The target is small ribosomal subunit protein uS10 from Wolbachia pipientis subsp. Culex pipiens.

Target sequence: MKQDIYIRIKAFDCSLLEKCIREFIDQLKQFNADLSGPIALPRKDSKFTVNRSPHVDKKSREQFEMRISKRLIIVHNPTSTMMKMLADLSFSAGVEVDLKVKEVNI

Our starting minibinder: DKEVSLTIAFYRDKHGDLGMRAVLRDPDGEVILRAIMETSDDGRDVVHEFYYASRPRPEIIRIPRRNARLAIRRFRERLIDALRAAVEEAARQ

Structure prediction before any mutation:
């Protein structure tokens, strides 16, 4: 059975994201990993409404917009060694990583 | 299409130290494991909390803060091991 790992990496700070991606890919290439990406994914804009004070009604509400940069990296048919190496990766605060394991048709 | 997922958020906790929260889901989207790593309230330890859906009580591990690098690596190793186990279980179904 062959499996791919879809790795989505998200951050608010685009510079932080690019640094993390570069370091991550460099490490994977040292293990001769078969990679696809990094692929820039559509930016997610999240809006939050915050009341500034409990004394002030709806007219004083403020909206915050959070822009999240996302990249996708696919590791094809990772070895057990590559899986263990993922545990050694160091990601900075402000980063979110999503790992999905998908079965591949042979 | 069976798909096991592991999501890890990296953040700064109340002490300004690295914190991690993780969720492991099976192919049906059901949570198998929730995990948290943060520095304890008194600042002495890095605390791991593992909440398995299959267990009634969490597994709690304390590692001295001076050994934070080890705490981070062990936490991540546990997450990757749990991911691999979930993938193997899904393949049997």
């Amino acid at each position: 059975m062959k499996q791919d790992i879809y790795i989505r990496i998200k951050a608010f700070d685009c510079s932080l994201l690019e640094k993390c991606i570069r370091e991550f890919i460099d490490q994977l290439k040292q293990f001769n990993a078969d990679l696809s990406g990094p692929i820039a994914l559509p930016r997610k804009d999240s809006k939050f409404t915050v009341n500034r004070s409990p004394h002030v009604d709806k007219k004083s509400r403020e909206q915050f917009e959070m822009r999240i940069s996302k990249r996708l990296i696919i590791v094809h048919n990772p070895t057990s060694t590559m899986m263990k190496m993922l545990a050694d990766l160091s990601f900075s605060a402000g980063v979110e990583v999503d790992l999905k394991v998908k079965e591949v048709n042979i | 299409d069976k798909e096991v997922s592991l999501t890890i958020a990296f953040y700064r906790d109340k002490h300004g130290d690295l914190g991690m929260r993780a969720v492991l889901r099976d192919p049906d989207g059901e949570v198998i494991l929730r995990a948290i790593m943060e520095t304890s309230d008194d600042g002495r330890d890095v605390v791991h909390e593992f909440y398995y859906a299959s267990r009634p009580r969490p597994e709690i591990i304390r590692i001295p803060r001076r050994n934070a690098r080890l705490a981070i690596r062990r936490f991540r190793e546990r997450l990757i091991d749990a991911l691999r186990a979930a993938v193997e279980e899904a393949a049997r179904q």

Every structure and binding outcome here comes from computation, and none has been checked by experiment.

## Round 1: V4E

We begin with V4E in the starting binder, our first template, and predicted binding is sharply reduced. V4 sits in a loop just before the first strand and makes a backbone hydrogen bond with target V101. With glutamate there, the binder cannot be placed reliably. The side chain evidently matters, perhaps because valine favors an extended backbone.

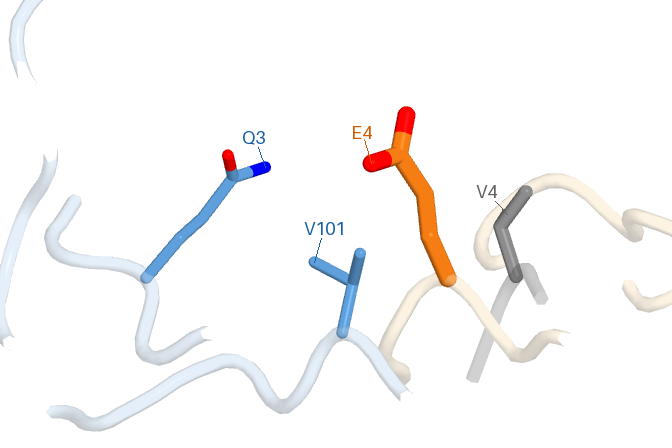
V4E beside target Q3 and V101, with the old side chain in gray, the new one in orange and target residues in blue. Here and below, any dashes link polar atoms that lie close in one sampled model; some don't hold up in repeat predictions, and the text doesn't count them.

## Round 2: I8Y

Moving into the binder's first strand, I8Y has a negative predicted effect. Tyrosine keeps the backbone hydrogen bond to target V97 and adds packing against V97 and L99, while binder A9 meets target E96. But binder E3 loses its packing and salt bridge with target K100. Fitting the ring in may disturb the strand farther along.

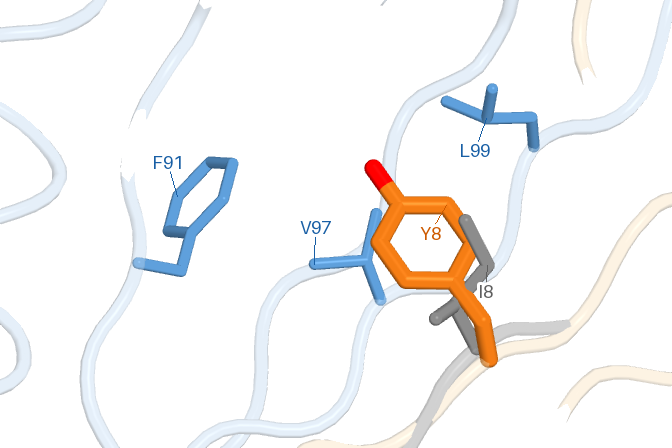
I8Y with target F91, V97 and L99.

## Round 3: V46T

With V46T, predicted binding is essentially unchanged. This position lies on the binder's fourth strand, where neither valine nor the similarly shaped, more polar threonine makes a lasting contact with the target. We keep the starting template.

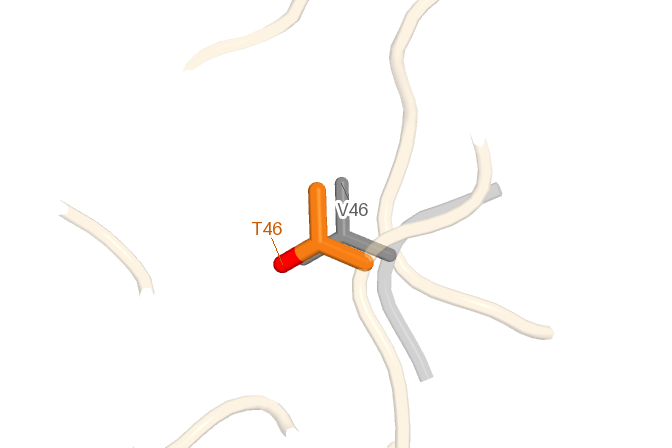
V46T, with no target residue near enough to show.

## Round 4: R12K

The predicted effect of R12K is neutral. Arginine, on the binder's first strand, rests against target A93, whereas the shorter lysine keeps the charge and only grazes it. That bit of packing seems to count for little, and R12 stays.

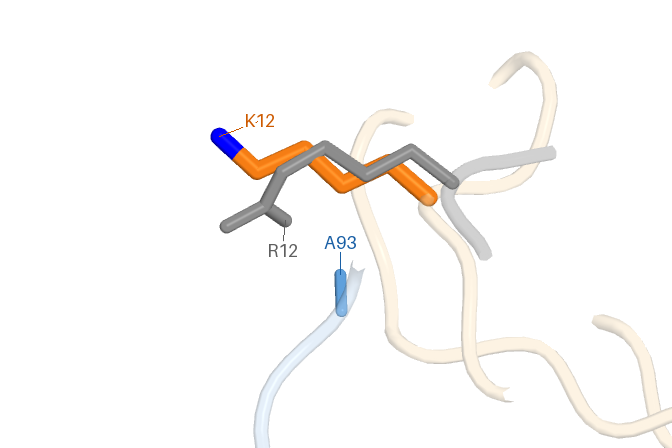
R12K next to target A93.

## Round 5: R76L

Now take R76L, in the binder's first helix: predicted binding is improved. Arginine lies against target A87 and hydrogen-bonds to the backbone of target L89. Leucine gives up that bond and keeps the packing. Meanwhile, binder R73 gains a salt bridge to target D88, and binder E77 no longer holds its negative charge near that aspartate. A better arrangement of charges plausibly outweighs the lost bond. R76L joins the template.

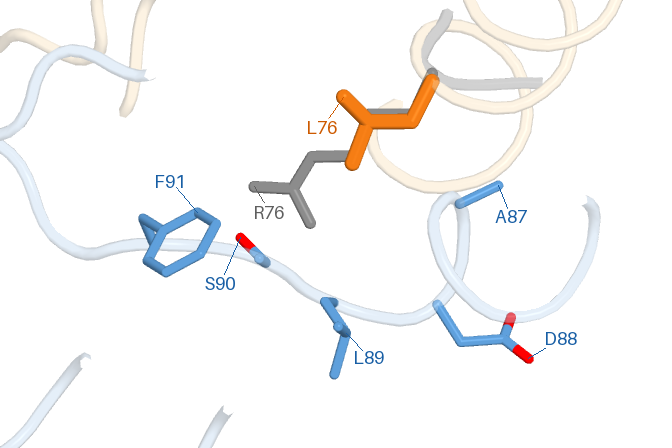
R76L facing the target stretch from A87 to F91.

## Round 6: I8L

Predicted binding is reduced by I8L, although the mutation only moves a side-chain branch. The first strand still hydrogen-bonds to the backbone of target V97, but over in the binder's helix, I80 loses contact with target A87. Both leucine and tyrosine fall short here, which suggests a preference for isoleucine's strand-favoring branch close to the backbone.

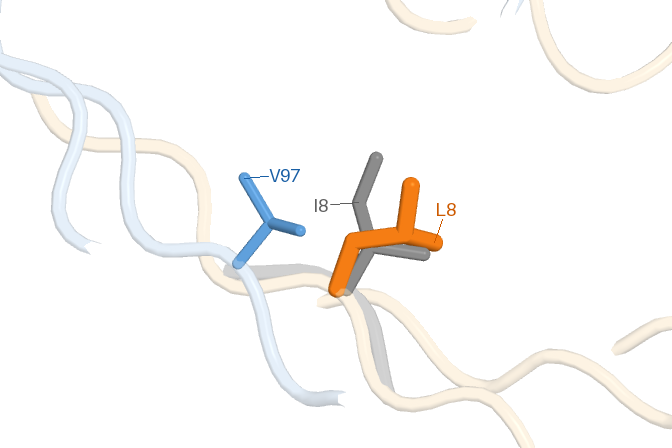
I8L near target V97, with the old binder overlaid on the new pose.

## Round 7: S5M/L6W

The pair S5M/L6W has a strongly negative predicted effect. In the template's first strand, S5 touches target K100, and L6 both nestles against target L99 and bonds to its backbone. With two larger side chains, no dependable binding arrangement emerges. Crowding is a reasonable guess, though we cannot assign it to either mutation.

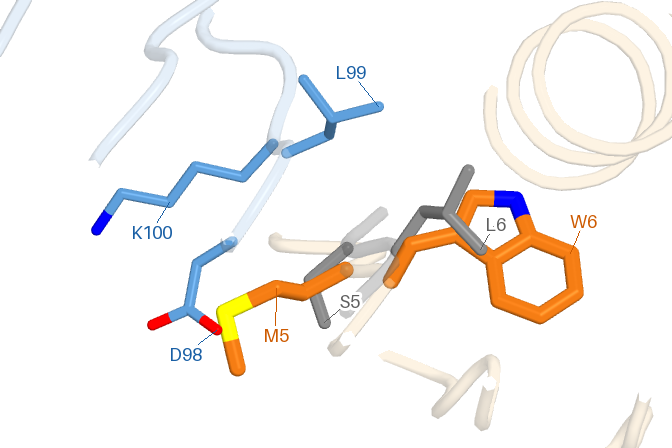
S5M/L6W alongside target D98, L99 and K100.

## Round 8: T7S/R73L

When we combine T7S/R73L, predicted binding is reduced. On the binder's first strand, serine preserves threonine's hydrogen bond to target D98 but loses the packing against target E96. In the helix, leucine cannot form arginine's salt bridge to target D88, and it only brushes A87 and D88. Either loss, or both, could be responsible.

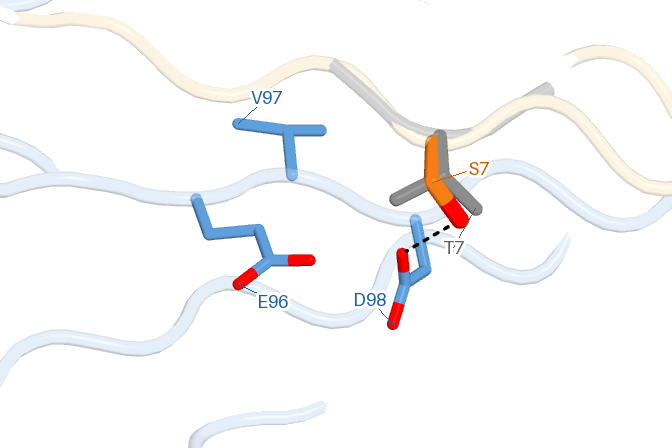
T7S with target E96, V97 and D98.

## Round 9: V46T/R84V

For V46T/R84V, the predicted effect is positive. Binder position 46 still has no stable contact with the target. In the helix, binder R84 hydrogen-bonds to target S80 and leans on target M83, but also puts its positive charge near target K84. Valine retains only the M83 contact.

Since V46T alone was neutral on an earlier template, R84V is the likelier contributor, perhaps by relieving repulsion while preserving nonpolar packing. Both mutations go into the template.

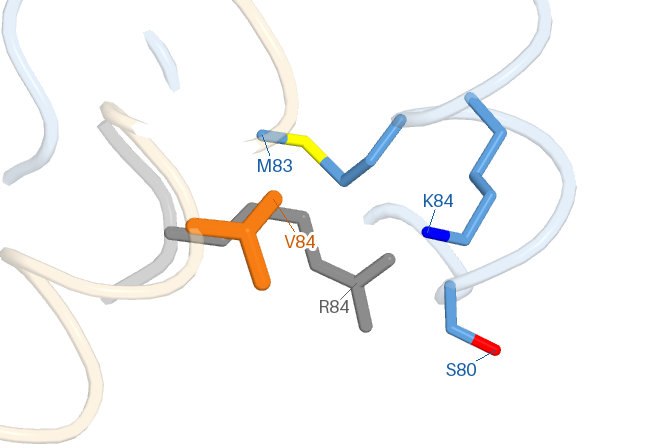
R84V opposite target S80, M83 and K84.

## Round 10: E77R

E77R leaves predicted binding about where it was. Glutamate in the binder's helix contacts target A87, and arginine reaches both A87 and target K84. The extra packing brings two positive charges together, so benefit and cost may cancel. The template keeps E77.

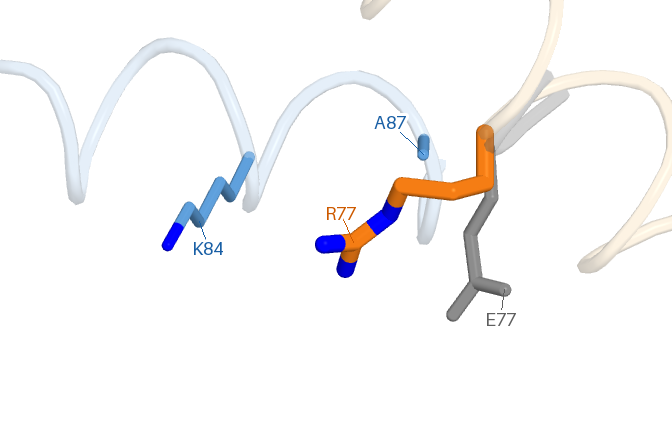
E77R near target K84 and A87.

## Round 11: L6K

Back on the first strand, L6K greatly reduces predicted binding. Binder L6 supplies a backbone hydrogen bond and nonpolar packing to target L99, while the lysine variant has no trustworthy placement at all. A likely explanation is the cost of putting a charge against this hydrophobic part of the target.

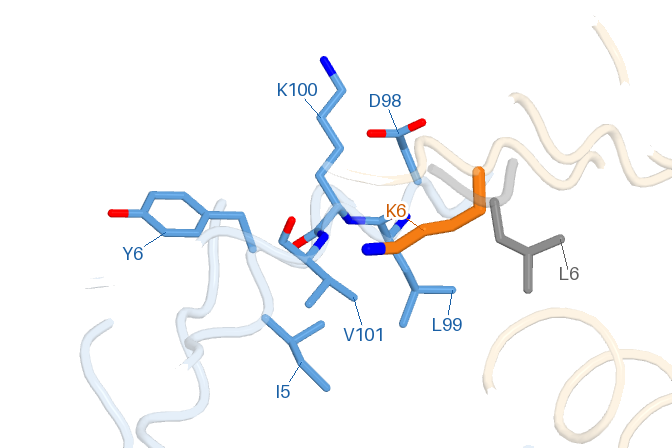
L6K overlaid on the earlier design's pose, with target I5, Y6 and D98 through V101.

## Round 12: I80Q

The predicted effect of I80Q is severely negative. From the binder's helix, I80 sits against target L86 and A87, both nonpolar. Glutamine leaves the complex too uncertain for us to read its contacts. Its amide presumably finds too few hydrogen-bond partners there to repay the loss of water.

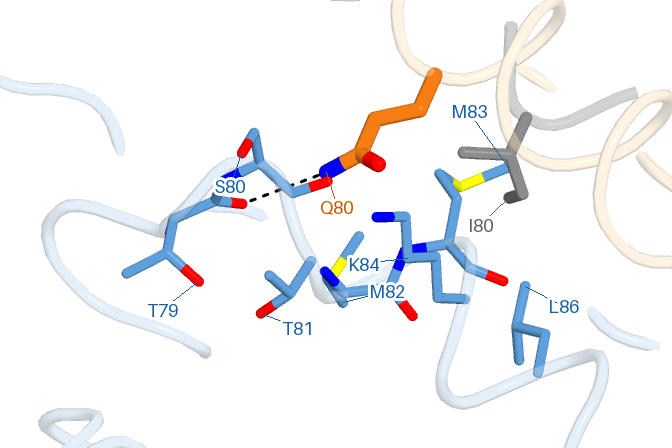
I80Q with target T79 through K84, and L86.

## Round 13: F10A

F10A removes an aromatic ring from the binder's first strand, and predicted binding is improved. Phenylalanine presses against target F91 and V95. Alanine surrenders that packing but keeps the backbone hydrogen bonds to target G94 and V95.

Notice what the neighbors do: binder I8, M20 and L76 all gain contact with target F91. The smaller residue appears to make room for the target's own ring to settle among them. We carry F10A forward in the template.

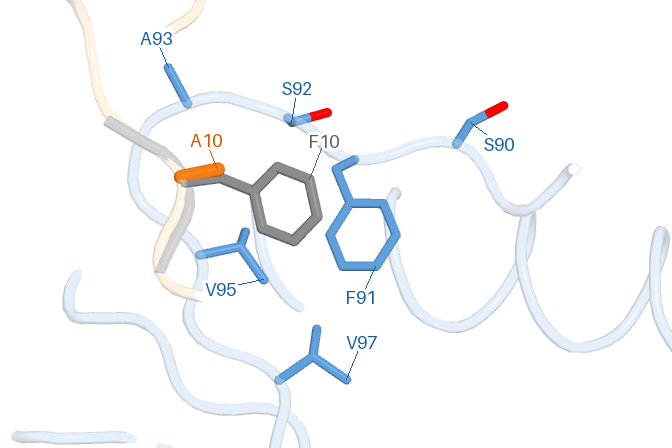
F10A among target residues including F91, V95 and V97.

## Round 14: A10V/E77R

Together, A10V/E77R have no appreciable predicted effect. Valine holds the strand's backbone bonds to target G94 and V95 and adds contacts with target F91, S92, A93 and V95. In the helix, arginine touches target A87, as glutamate does. Given that E77R was neutral earlier, valine seems tolerated, but its added contacts bring no clear gain. Neither mutation is kept.

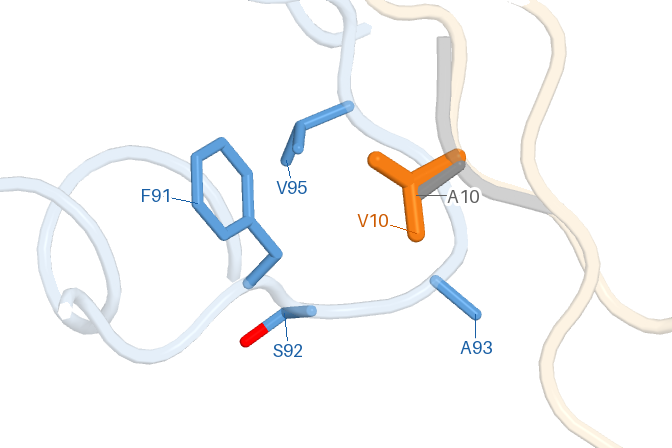
A10V with target F91, S92, A93 and V95.

## Round 15: L6F

With L6F, predicted binding is heavily reduced. Phenylalanine retains both the backbone bond and the packing that leucine makes with target L99. Along the same strand, binder I8 gains contact with target V97, and binder S5 loses contact with target K100. These modest shifts do not explain so large a drop, although a poor fit for bulky rings would agree with the S5M/L6W result.

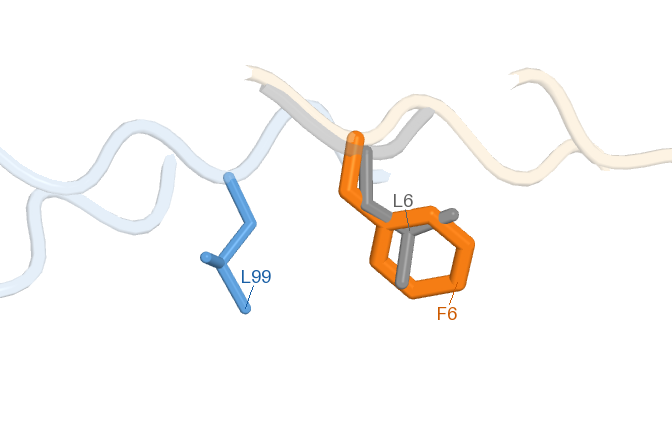
L6F against target L99.

## Round 16: Y11F

Taking away a hydroxyl with Y11F leaves predicted binding effectively unchanged. Either ring, on the binder's first strand, merely skims target A93 and G94, so the hydroxyl seems dispensable. Binder A9 picks up contact with target E96 to no evident benefit, and the template stays as it is.

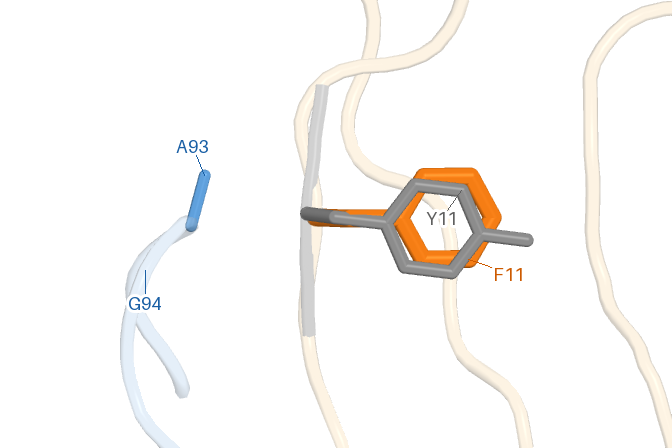
Y11F near target A93 and G94.

## Round 17: I72R

I72R puts a charge into the binder's helix, with a neutral predicted effect. Isoleucine has no consistent target contact, and arginine only just reaches target F91. This position probably lies at the rim of the interface, where a charge can remain in water. We stay with I72.

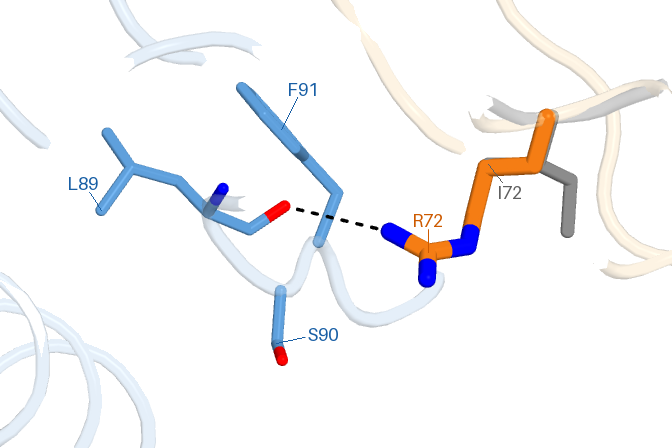
I72R beside target L89, S90 and F91.

## Round 18: I80V

Predicted binding is much the same after I80V. From the helix, valine maintains isoleucine's contacts with target L86 and A87 and also meets target K84. Set beside the glutamine result, this suggests that nonpolar character matters more here than exact size. The template retains I80.

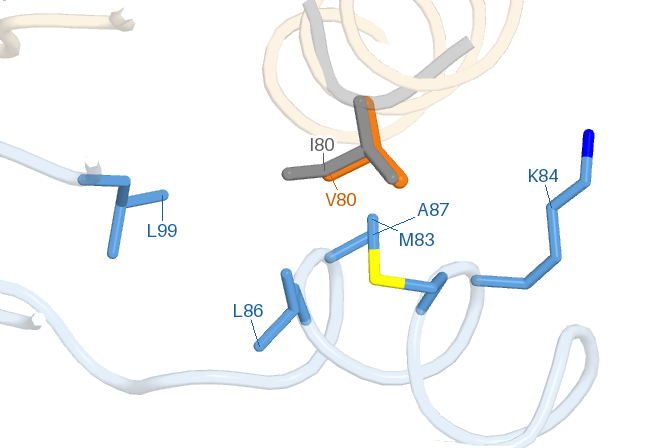
I80V with target M83, K84, L86, A87 and L99.

## Round 19: T7G/A10I

T7G/A10I, both on the binder's first strand, has a negative predicted effect. Glycine loses threonine's packing with target E96 and its hydrogen bond to target D98, leaving only faint contact with V97 and D98. Isoleucine keeps the backbone bonds to target G94 and V95 and adds packing with target F91, S92 and A93. Glycine may loosen the strand, or isoleucine may crowd target F91, but this pair cannot tell us which. Neither is adopted.

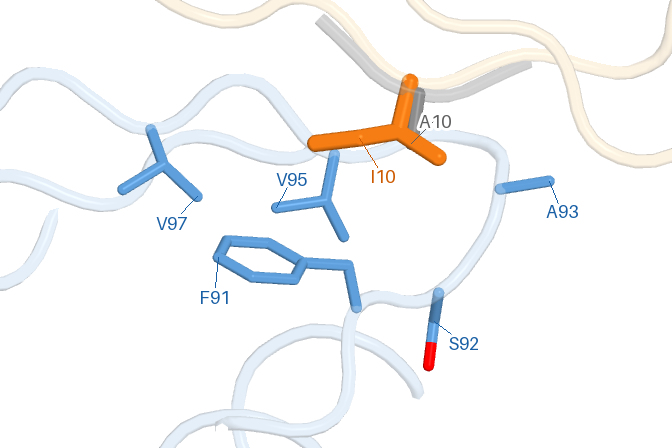
A10I with target F91, S92, A93, V95 and V97.

## What this target wants

The best design is the template from round 13, carrying F10A/V46T/R76L/R84V. Its predicted binding is greatly improved over the start, and its interface is modelled with confidence.

Final sequence: DKEVSLTIAAYRDKHGDLGMRAVLRDPDGEVILRAIMETSDDGRDTVHEFYYASRPRPEIIRIPRRNARLAIRRFLERLIDALVAAVEEAARQ

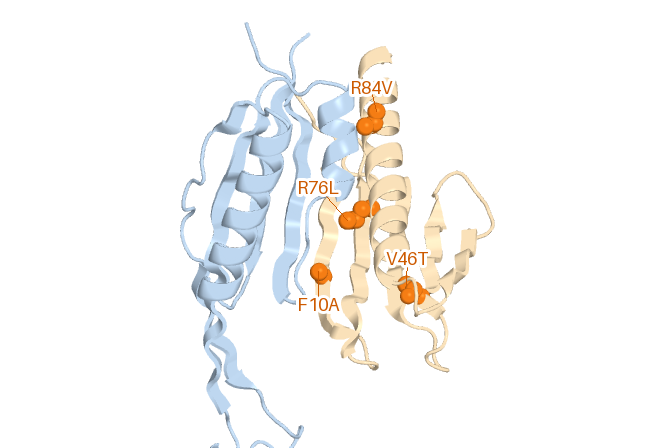
The final complex, with the target in pale blue, the binder in pale orange and the side chains that differ from the start as orange spheres.

The predictions favor a binder that pairs a strand with the target's strand from G94 to V101, through backbone hydrogen bonds from binder positions 4, 6, 8 and 10. They prefer valine to glutamate at 4, leucine to lysine or an aromatic ring at 6, and isoleucine to leucine or tyrosine at 8. At 10 they favor a small side chain, alanine or apparently valine, and with alanine, target F91 meets binder I8, M20 and L76.

Along the binder's helix, the predictions favor moderately sized nonpolar residues: leucine at 76 against target A87 and F91, isoleucine or valine at 80 against target L86 and A87, and probably valine at 84 against target M83. Binder L83 and V87 also contact target V101, though neither was varied.

Polar contacts complete the modelled interface, linking binder E3 to target K100, binder T7 to target D98, and binder R73 to target D88. Keeping them looks prudent, although no round isolates their value. Binder positions 11, 12, 46, 72 and 77 tolerate the substitutions tried.

Above all, the predictions argue against glutamate at binder position 4, charge or extra bulk at 6, and a polar amide at 80. They also give no automatic reward for added contacts, and around target F91 they appear to favor leaving room.